# Reshaping a nanobody against a cyanobacterial DUF1311 protein

The starting design is a 124-residue nanobody that lays all three CDR loops across the helices of its target, a DUF1311 domain-containing protein from Cyanobacteriota. Every structure and binding verdict here is a computed prediction, not a measurement.

Target: MQANSANSSSQSNPRSGAIDCSNPQTQQEMNQCAAQGYENADRELQAMYQQMQGQMSDNARSQLETAQKEWVEFRTAECHLEAKANEGGSMYPTVLYRCMERVTRDRMKQLQEQVNVKRQIVN

Starting nanobody: QVQLQESGGGLVQAGGSLRLSCAASGRTFEVYSVGWFRQAPGKEREFVATVNGLGVRTVYADFVKGRFTLSRDNAKNMVYLQMNSLKPEDTAVYYCGAIQTPENIKPAKAYDYWGQGTQVTVSS

A model of the two together, with the target as the first chain:
Amino acid sequence: MQANSANSSSQSNPRSGAIDCSNPQTQQEMNQCAAQGYENADRELQAMYQQMQGQMSDNARSQLETAQKEWVEFRTAECHLEAKANEGGSMYPTVLYRCMERVTRDRMKQLQEQVNVKRQIVN
Amino acid sequence: QVQLQESGGGLVQAGGSLRLSCAASGRTFEVYSVGWFRQAPGKEREFVATVNGLGVRTVYADFVKGRFTLSRDNAKNMVYLQMNSLKPEDTAVYYCGAIQTPENIKPAKAYDYWGQGTQVTVSS
Repeated sequence: MQANSANSSSQSNPRSGAIDCSNPQTQQEMNQCAAQGYENADRELQAMYQQMQGQMSDNARSQLETAQKEWVEFRTAECHLEAKANEGGSMYPTVLYRCMERVTRDRMKQLQEQVNVKRQIVN
Repeated sequence: QVQLQESGGGLVQAGGSLRLSCAASGRTFEVYSVGWFRQAPGKEREFVATVNGLGVRTVYADFVKGRFTLSRDNAKNMVYLQMNSLKPEDTAVYYCGAIQTPENIKPAKAYDYWGQGTQVTVSS
């Protein structure tokens, strides 16, 4: 009954069309792997965000929603600036998506710290 | 922010073809996945097809059955829906939508940005 998935890797399935991101071989593969890293981080943030919303009053939830919408625009602007030197070139998606991943993971840390501080203050 | 404008709709006989275009303005189009949706009178917006930010992964609704092809050209900030073998059941207003995620997203309510729509009418 117990499934042991510790020794399986879904990222290295040779029968799928998925790219092996442990060793991308072309710029196109690097671009797709950077996009996957951003996708994973964004999914993790959305899960964290939904959990936070479920623990808030309506007013606090509305304020978080506003802050998050503005942060999404910041993420785009920041990463546009970082990737600007590569604009029009083949590396541009890699630079853009790696920035998007990094900024997204930084946001998760910021939100977690705010939750930790607020809980400490209340307690 | 992204602004979207659909074009290419019109009246066509059953079995015919149309190519819809979604023109995007705004920065950094590559951060958006784009979907095509359609809405017949009295119905909710129905998923048709979606393409990820890089333009390499597409997902189609089951009713498409190989008749439609979705593509994107990030250099031109364009997404195209080539519609072949059109049926009267395809008659609807077609909308392109965008959401800032690299994932392919099917539910219409998840999309943040929408165009004005373009009418497709398929006559018998």

Numbering runs sequentially along each chain, with no antibody scheme. In CDR1, R27, T28, E30 and V31 cover a largely aromatic and hydrophobic target patch around H80, Y92, L96, Y97 and M100. In CDR2, L54 nestles among target N31, Q32, A35, P93 and Y97. CDR3 reaches the target's charged E39 and R43. Each candidate is built on the baseline, meaning the best design so far.

## The CDR2 leucine and the CDR3 tip

With R to Q at position 27, T to N at position 28 and L to E at position 54, predicted binding is far worse than the baseline's. No reliable pose emerges. Originally, R27 and T28 both touch target H80, and L54 fills a partly nonpolar site where a carboxylate is plausibly costly.

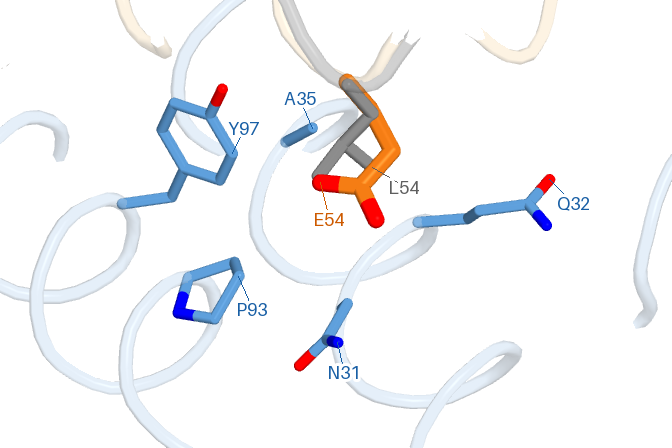
L to E at position 54, overlaid on the earlier pose, with the old side chain gray, the new one orange and target residues, including A35, P93 and Y97, blue. The close-ups each come from a single predicted structure, whose polar contacts are dashed; some don't hold up in repeat predictions, and the text doesn't count them.

The candidate with P to F at position 102 and E to N at position 103 looks like a step backward in the model. In the baseline, P102 rests on target Y38 and E39, and E103 pairs with target R43. The replacements cannot be placed confidently, so the cause is unclear.

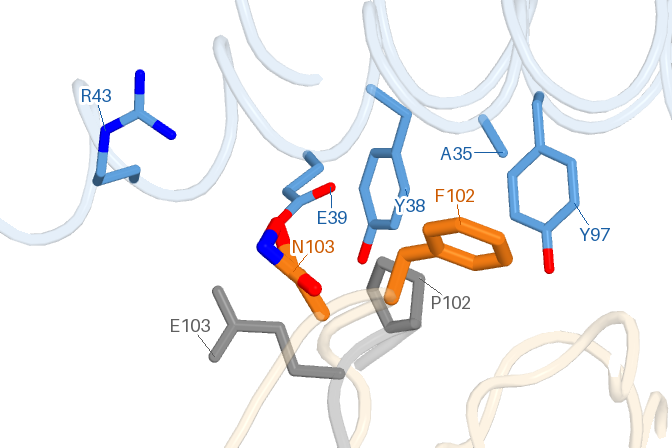
P to F at position 102 and E to N at position 103, near target Y38, E39 and R43.

Modelled with L to F at position 54, Q to W at position 100 and E to S at position 103, the nanobody seems a much weaker binder. Its pose is uncertain. Tryptophan may fit poorly where Q100 hydrogen-bonds to target R75 and T76. The starting design remains the baseline.

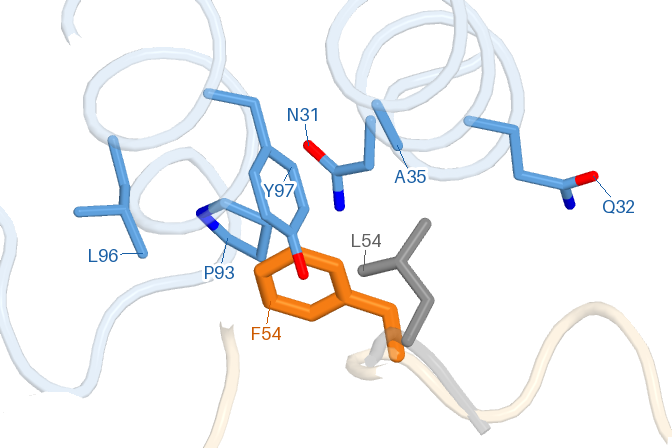
L to F at position 54, overlaid on the earlier pose beside target A35, P93 and Y97.

## The hydrophobic patch and the charged edge

For E to I at position 30, V to T at position 56 and E to N at position 103, the prediction is favorable, and all three carry forward. Where E30 touches target Y92, I30 lies against P93 and Y97, keeping the backbone hydrogen bond to Y97. T56 still meets target Q32. N103 gives up the salt bridge to target R43 but removes a negative charge near E39, which now hydrogen-bonds to binder N52. Better hydrophobic matching and less repulsion may both contribute.

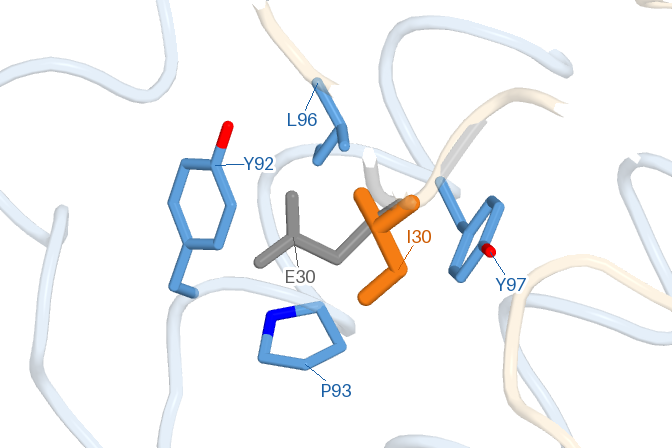
E to I at position 30, beside target Y92, P93, L96 and Y97.

With L to N at position 54 and G to S at position 55, the target is expected to be held less well. Of leucine's contacts, N54 keeps only target A35, and S55 adds nothing steady. The pose shifts and binder R57 loses its salt bridge to target E39. Asparagine is probably too polar to stand in for leucine.

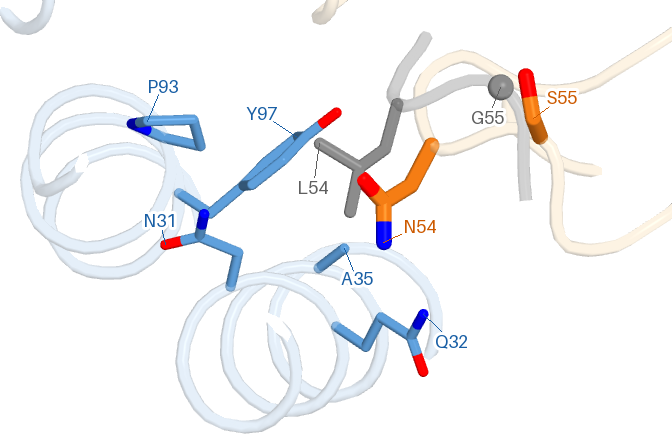
L to N at position 54 and G to S at position 55, near target A35, P93 and Y97.

Changing T to V at position 28 and P to F at position 102 looks like a predicted improvement, giving a new baseline. V28 keeps target T76 and L96 and adds H80, while binder V31 gains target T76. F102 has no steady contact here, whereas proline touches target E39 and D42. That hints at CDR1, where a methyl replaces a hydroxyl, though neither change is isolated.

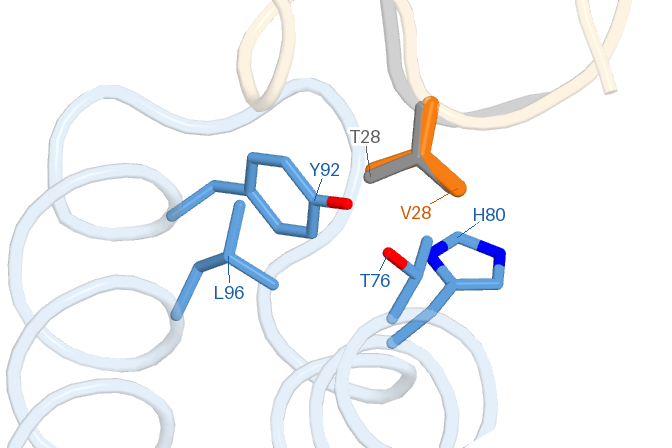
T to V at position 28, beside target T76, H80 and L96.

The modelled variant with R to S at position 57 and P to S at position 107 seems a stronger binder, and both changes stay. Removing R57 sacrifices its salt bridge to target E39 but may relieve repulsion from target R43. Position 107 makes no steady contact either way. Binder I30 also gains target Y92 and L96, and binder Q100 hydrogen-bonds to target E73.

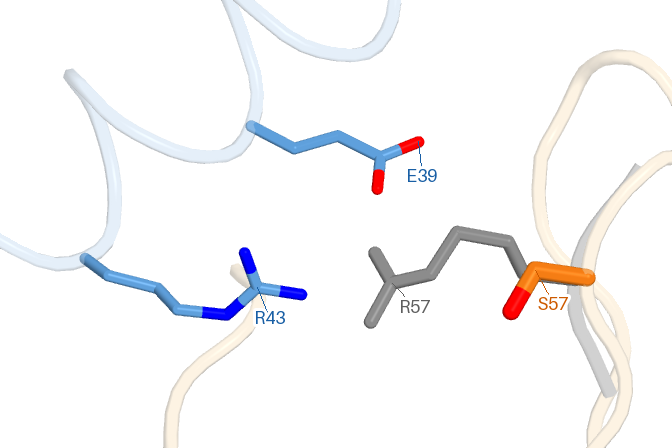
R to S at position 57, near target E39 and R43.

For I to V at position 30 and N to A at position 52, the computed call is strongly unfavorable. The shorter V30 keeps target Y97 but loses Y92, P93 and L96. Alanine cannot make N52's hydrogen bond to target E39. Either loss could matter.

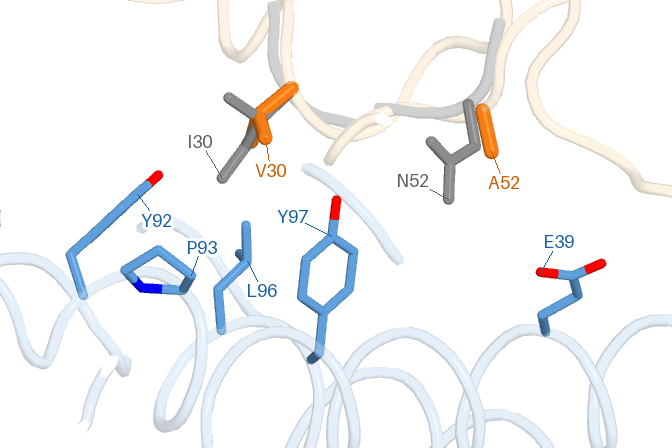
I to V at position 30 and N to A at position 52, with target E39, P93 and Y97.

With S to I at position 33, T to S at position 56 and I to K at position 99, the target is predicted to be engaged better, and this becomes the baseline. Positions 33 and 99 make no steady contact before or after, and S56 keeps target Q32. Binder L54 regains target Q32, while binder I30 loses target Y92 and L96. These contacts don't clearly explain the gain.

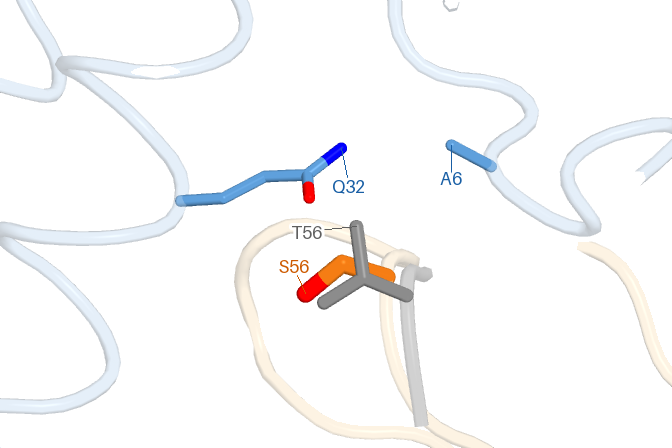
T to S at position 56, near target A6 and Q32.

## Around target H80, Y97 and Y38

The candidate with V to N at position 28, L to W at position 54 and F to R at position 102 honestly looks like a big step backward in the model. N28 adds hydrogen bonds to target H80 and Y92. W54 keeps leucine's neighbors but loses the backbone hydrogen bond to target Y97. In this baseline F102 lies against target Y38, E39 and D42; arginine drops Y38 and forms a salt bridge with E39. The new polar contacts apparently don't compensate.

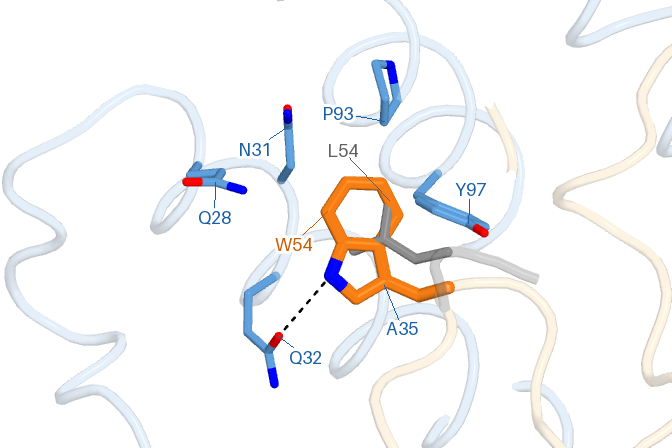
L to W at position 54, among target N31, Q32, A35, P93 and Y97.

Modelled with I to L at position 30 and V to D at position 31, the nanobody seems a weaker binder. L30 trades target P93 for Y92 and L96. D31 leaves valine's partners, target T76 and M100, to hydrogen-bond with H80, and the pose shifts. A charge probably suits valine's site poorly.

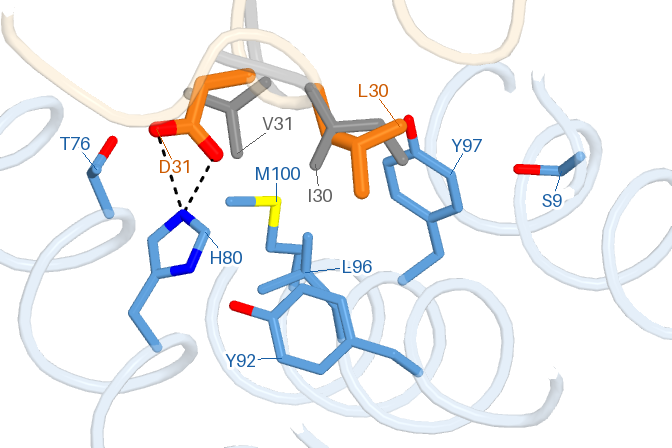
I to L at position 30 and V to D at position 31, near target T76, H80, Y97 and M100.

For V to I at position 28, I to Y at position 30 and G to D at position 55, the prediction is strongly unfavorable. I28 keeps target T76 and H80, while Y30 swaps target P93 for Y92. D55 pairs with target R15 but sits near E39, a possible repulsion. The pose moves, and binder L54 loses target N31 and Q32.

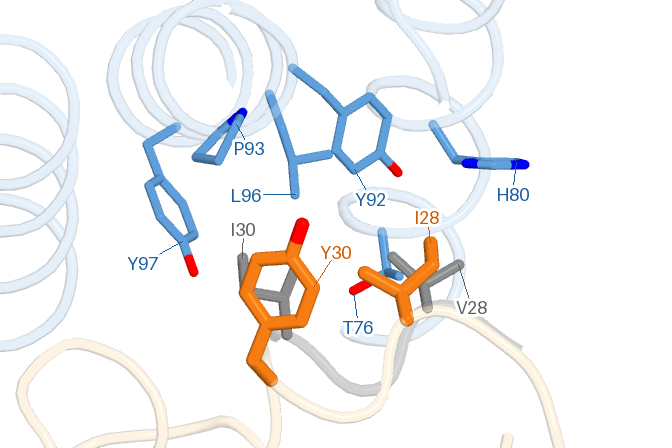
I to Y at position 30 and V to I at position 28, beside target H80, Y92 and Y97.

With R to W at position 27 and F to Y at position 102, predicted binding about matches the baseline, which stays. W27 replaces a hydrogen bond to target H80 with packing against A77 and H80, and removes a positive charge near target K84. Y102 keeps phenylalanine's contacts and adds a hydrogen bond to target E39, with no evident net benefit.

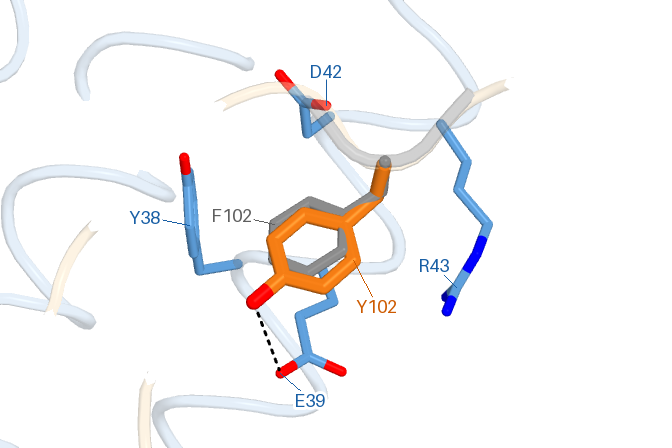
F to Y at position 102, beside target Y38, E39, D42 and R43.

Changing V to I at position 31 and Y to Q at position 32 looks like a predicted setback. Binder I31 loses target T76 and M100, while binder Q32 reaches target Y38, which the tyrosine does not. As the pose shifts, binder V28 loses target T76 and H80, suggesting that CDR1's fit is easily disturbed.

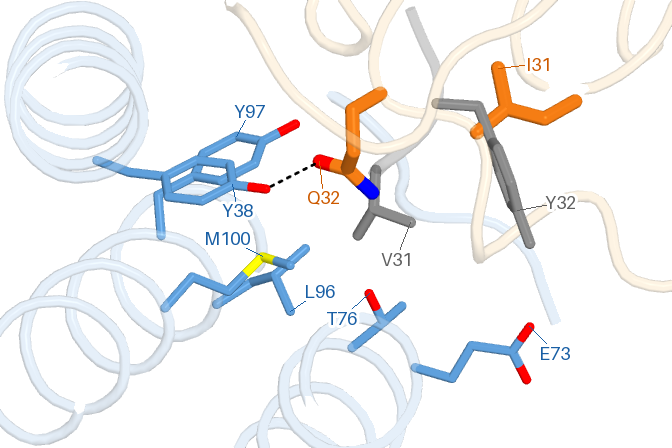
Y to Q at position 32 and V to I at position 31, near target Y38, T76 and M100.

The modelled variant with I to L at position 30 and L to Y at position 54 seems no different as a binder and is not kept. Despite a shifted pose, L30 adds target Y92 and L96, and Y54 preserves leucine's contacts, including the backbone hydrogen bond to target Y97. An aromatic ring can apparently fit here, at least alongside L30.

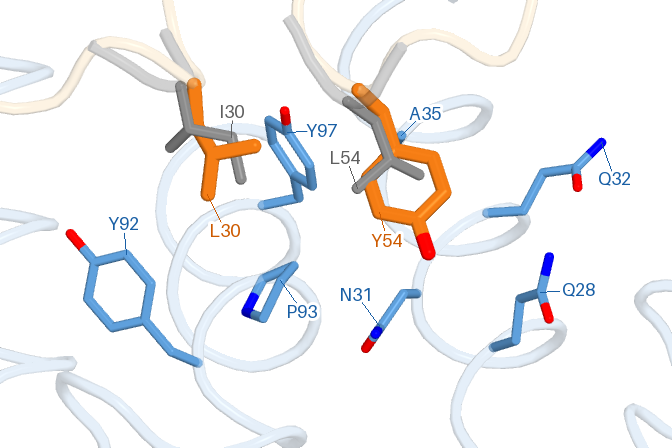
L to Y at position 54 and I to L at position 30, near target Q32, P93 and Y97.

For I to V at position 30, S to R at position 56 and N to T at position 103, the computed call is unfavorable. V30 keeps its backbone hydrogen bond but stops packing against target P93 and Y97. R56 still touches target Q32, and T103 adds target R43 to Q46. Binder L54 loses target P93 and its hydrogen bond to Y97, so that patch may be less well covered.

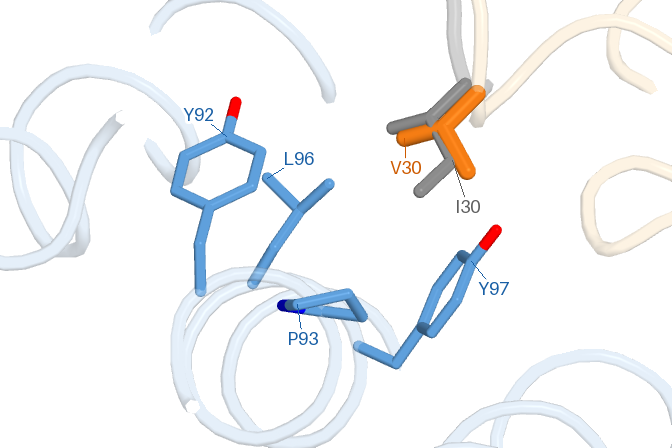
I to V at position 30, beside target Y92, P93, L96 and Y97.

## The whole interface

The best design overall is the baseline formed when I33, S56 and K99 come in. It has a confidently modelled interface and is predicted to bind far better than the start.

Its sequence: QVQLQESGGGLVQAGGSLRLSCAASGRVFIVYIVGWFRQAPGKEREFVATVNGLGSSTVYADFVKGRFTLSRDNAKNMVYLQMNSLKPEDTAVYYCGAKQTFNNIKSAKAYDYWGQGTQVTVSS

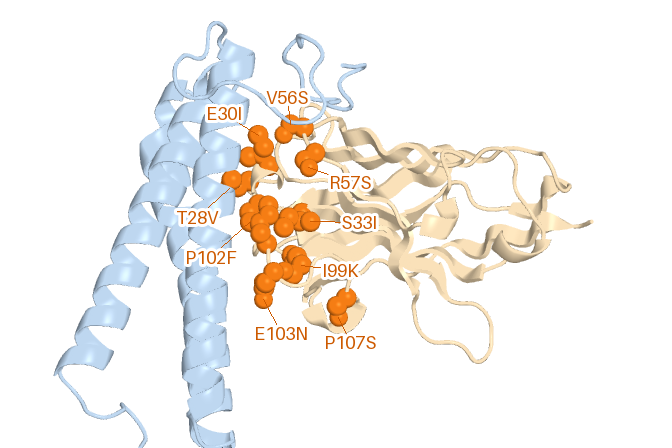
The final complex, with the target pale blue, the nanobody pale orange and side chains that differ from the start as orange spheres.

Every candidate combines changes, so single-position lessons are inferences. The predictions favor aliphatic side chains in CDR1: V28 on target T76 and H80, I30 on target P93 and Y97, and V31 on target T76 and M100. At binder position 54 they favor leucine, or tyrosine paired with L30, with backbone hydrogen bonds from positions 30 and 54 to target Y97.

Around that core, they favor uncharged partners: N52 for target E39, Q100 for target E73 and T76, and an aromatic ring at 102 against target Y38, with serine at binder 57 and asparagine at 103. They disfavor combinations that put valine or tyrosine at binder position 30, acids at 31, 54 or 55, or asparagine, phenylalanine or tryptophan at 54.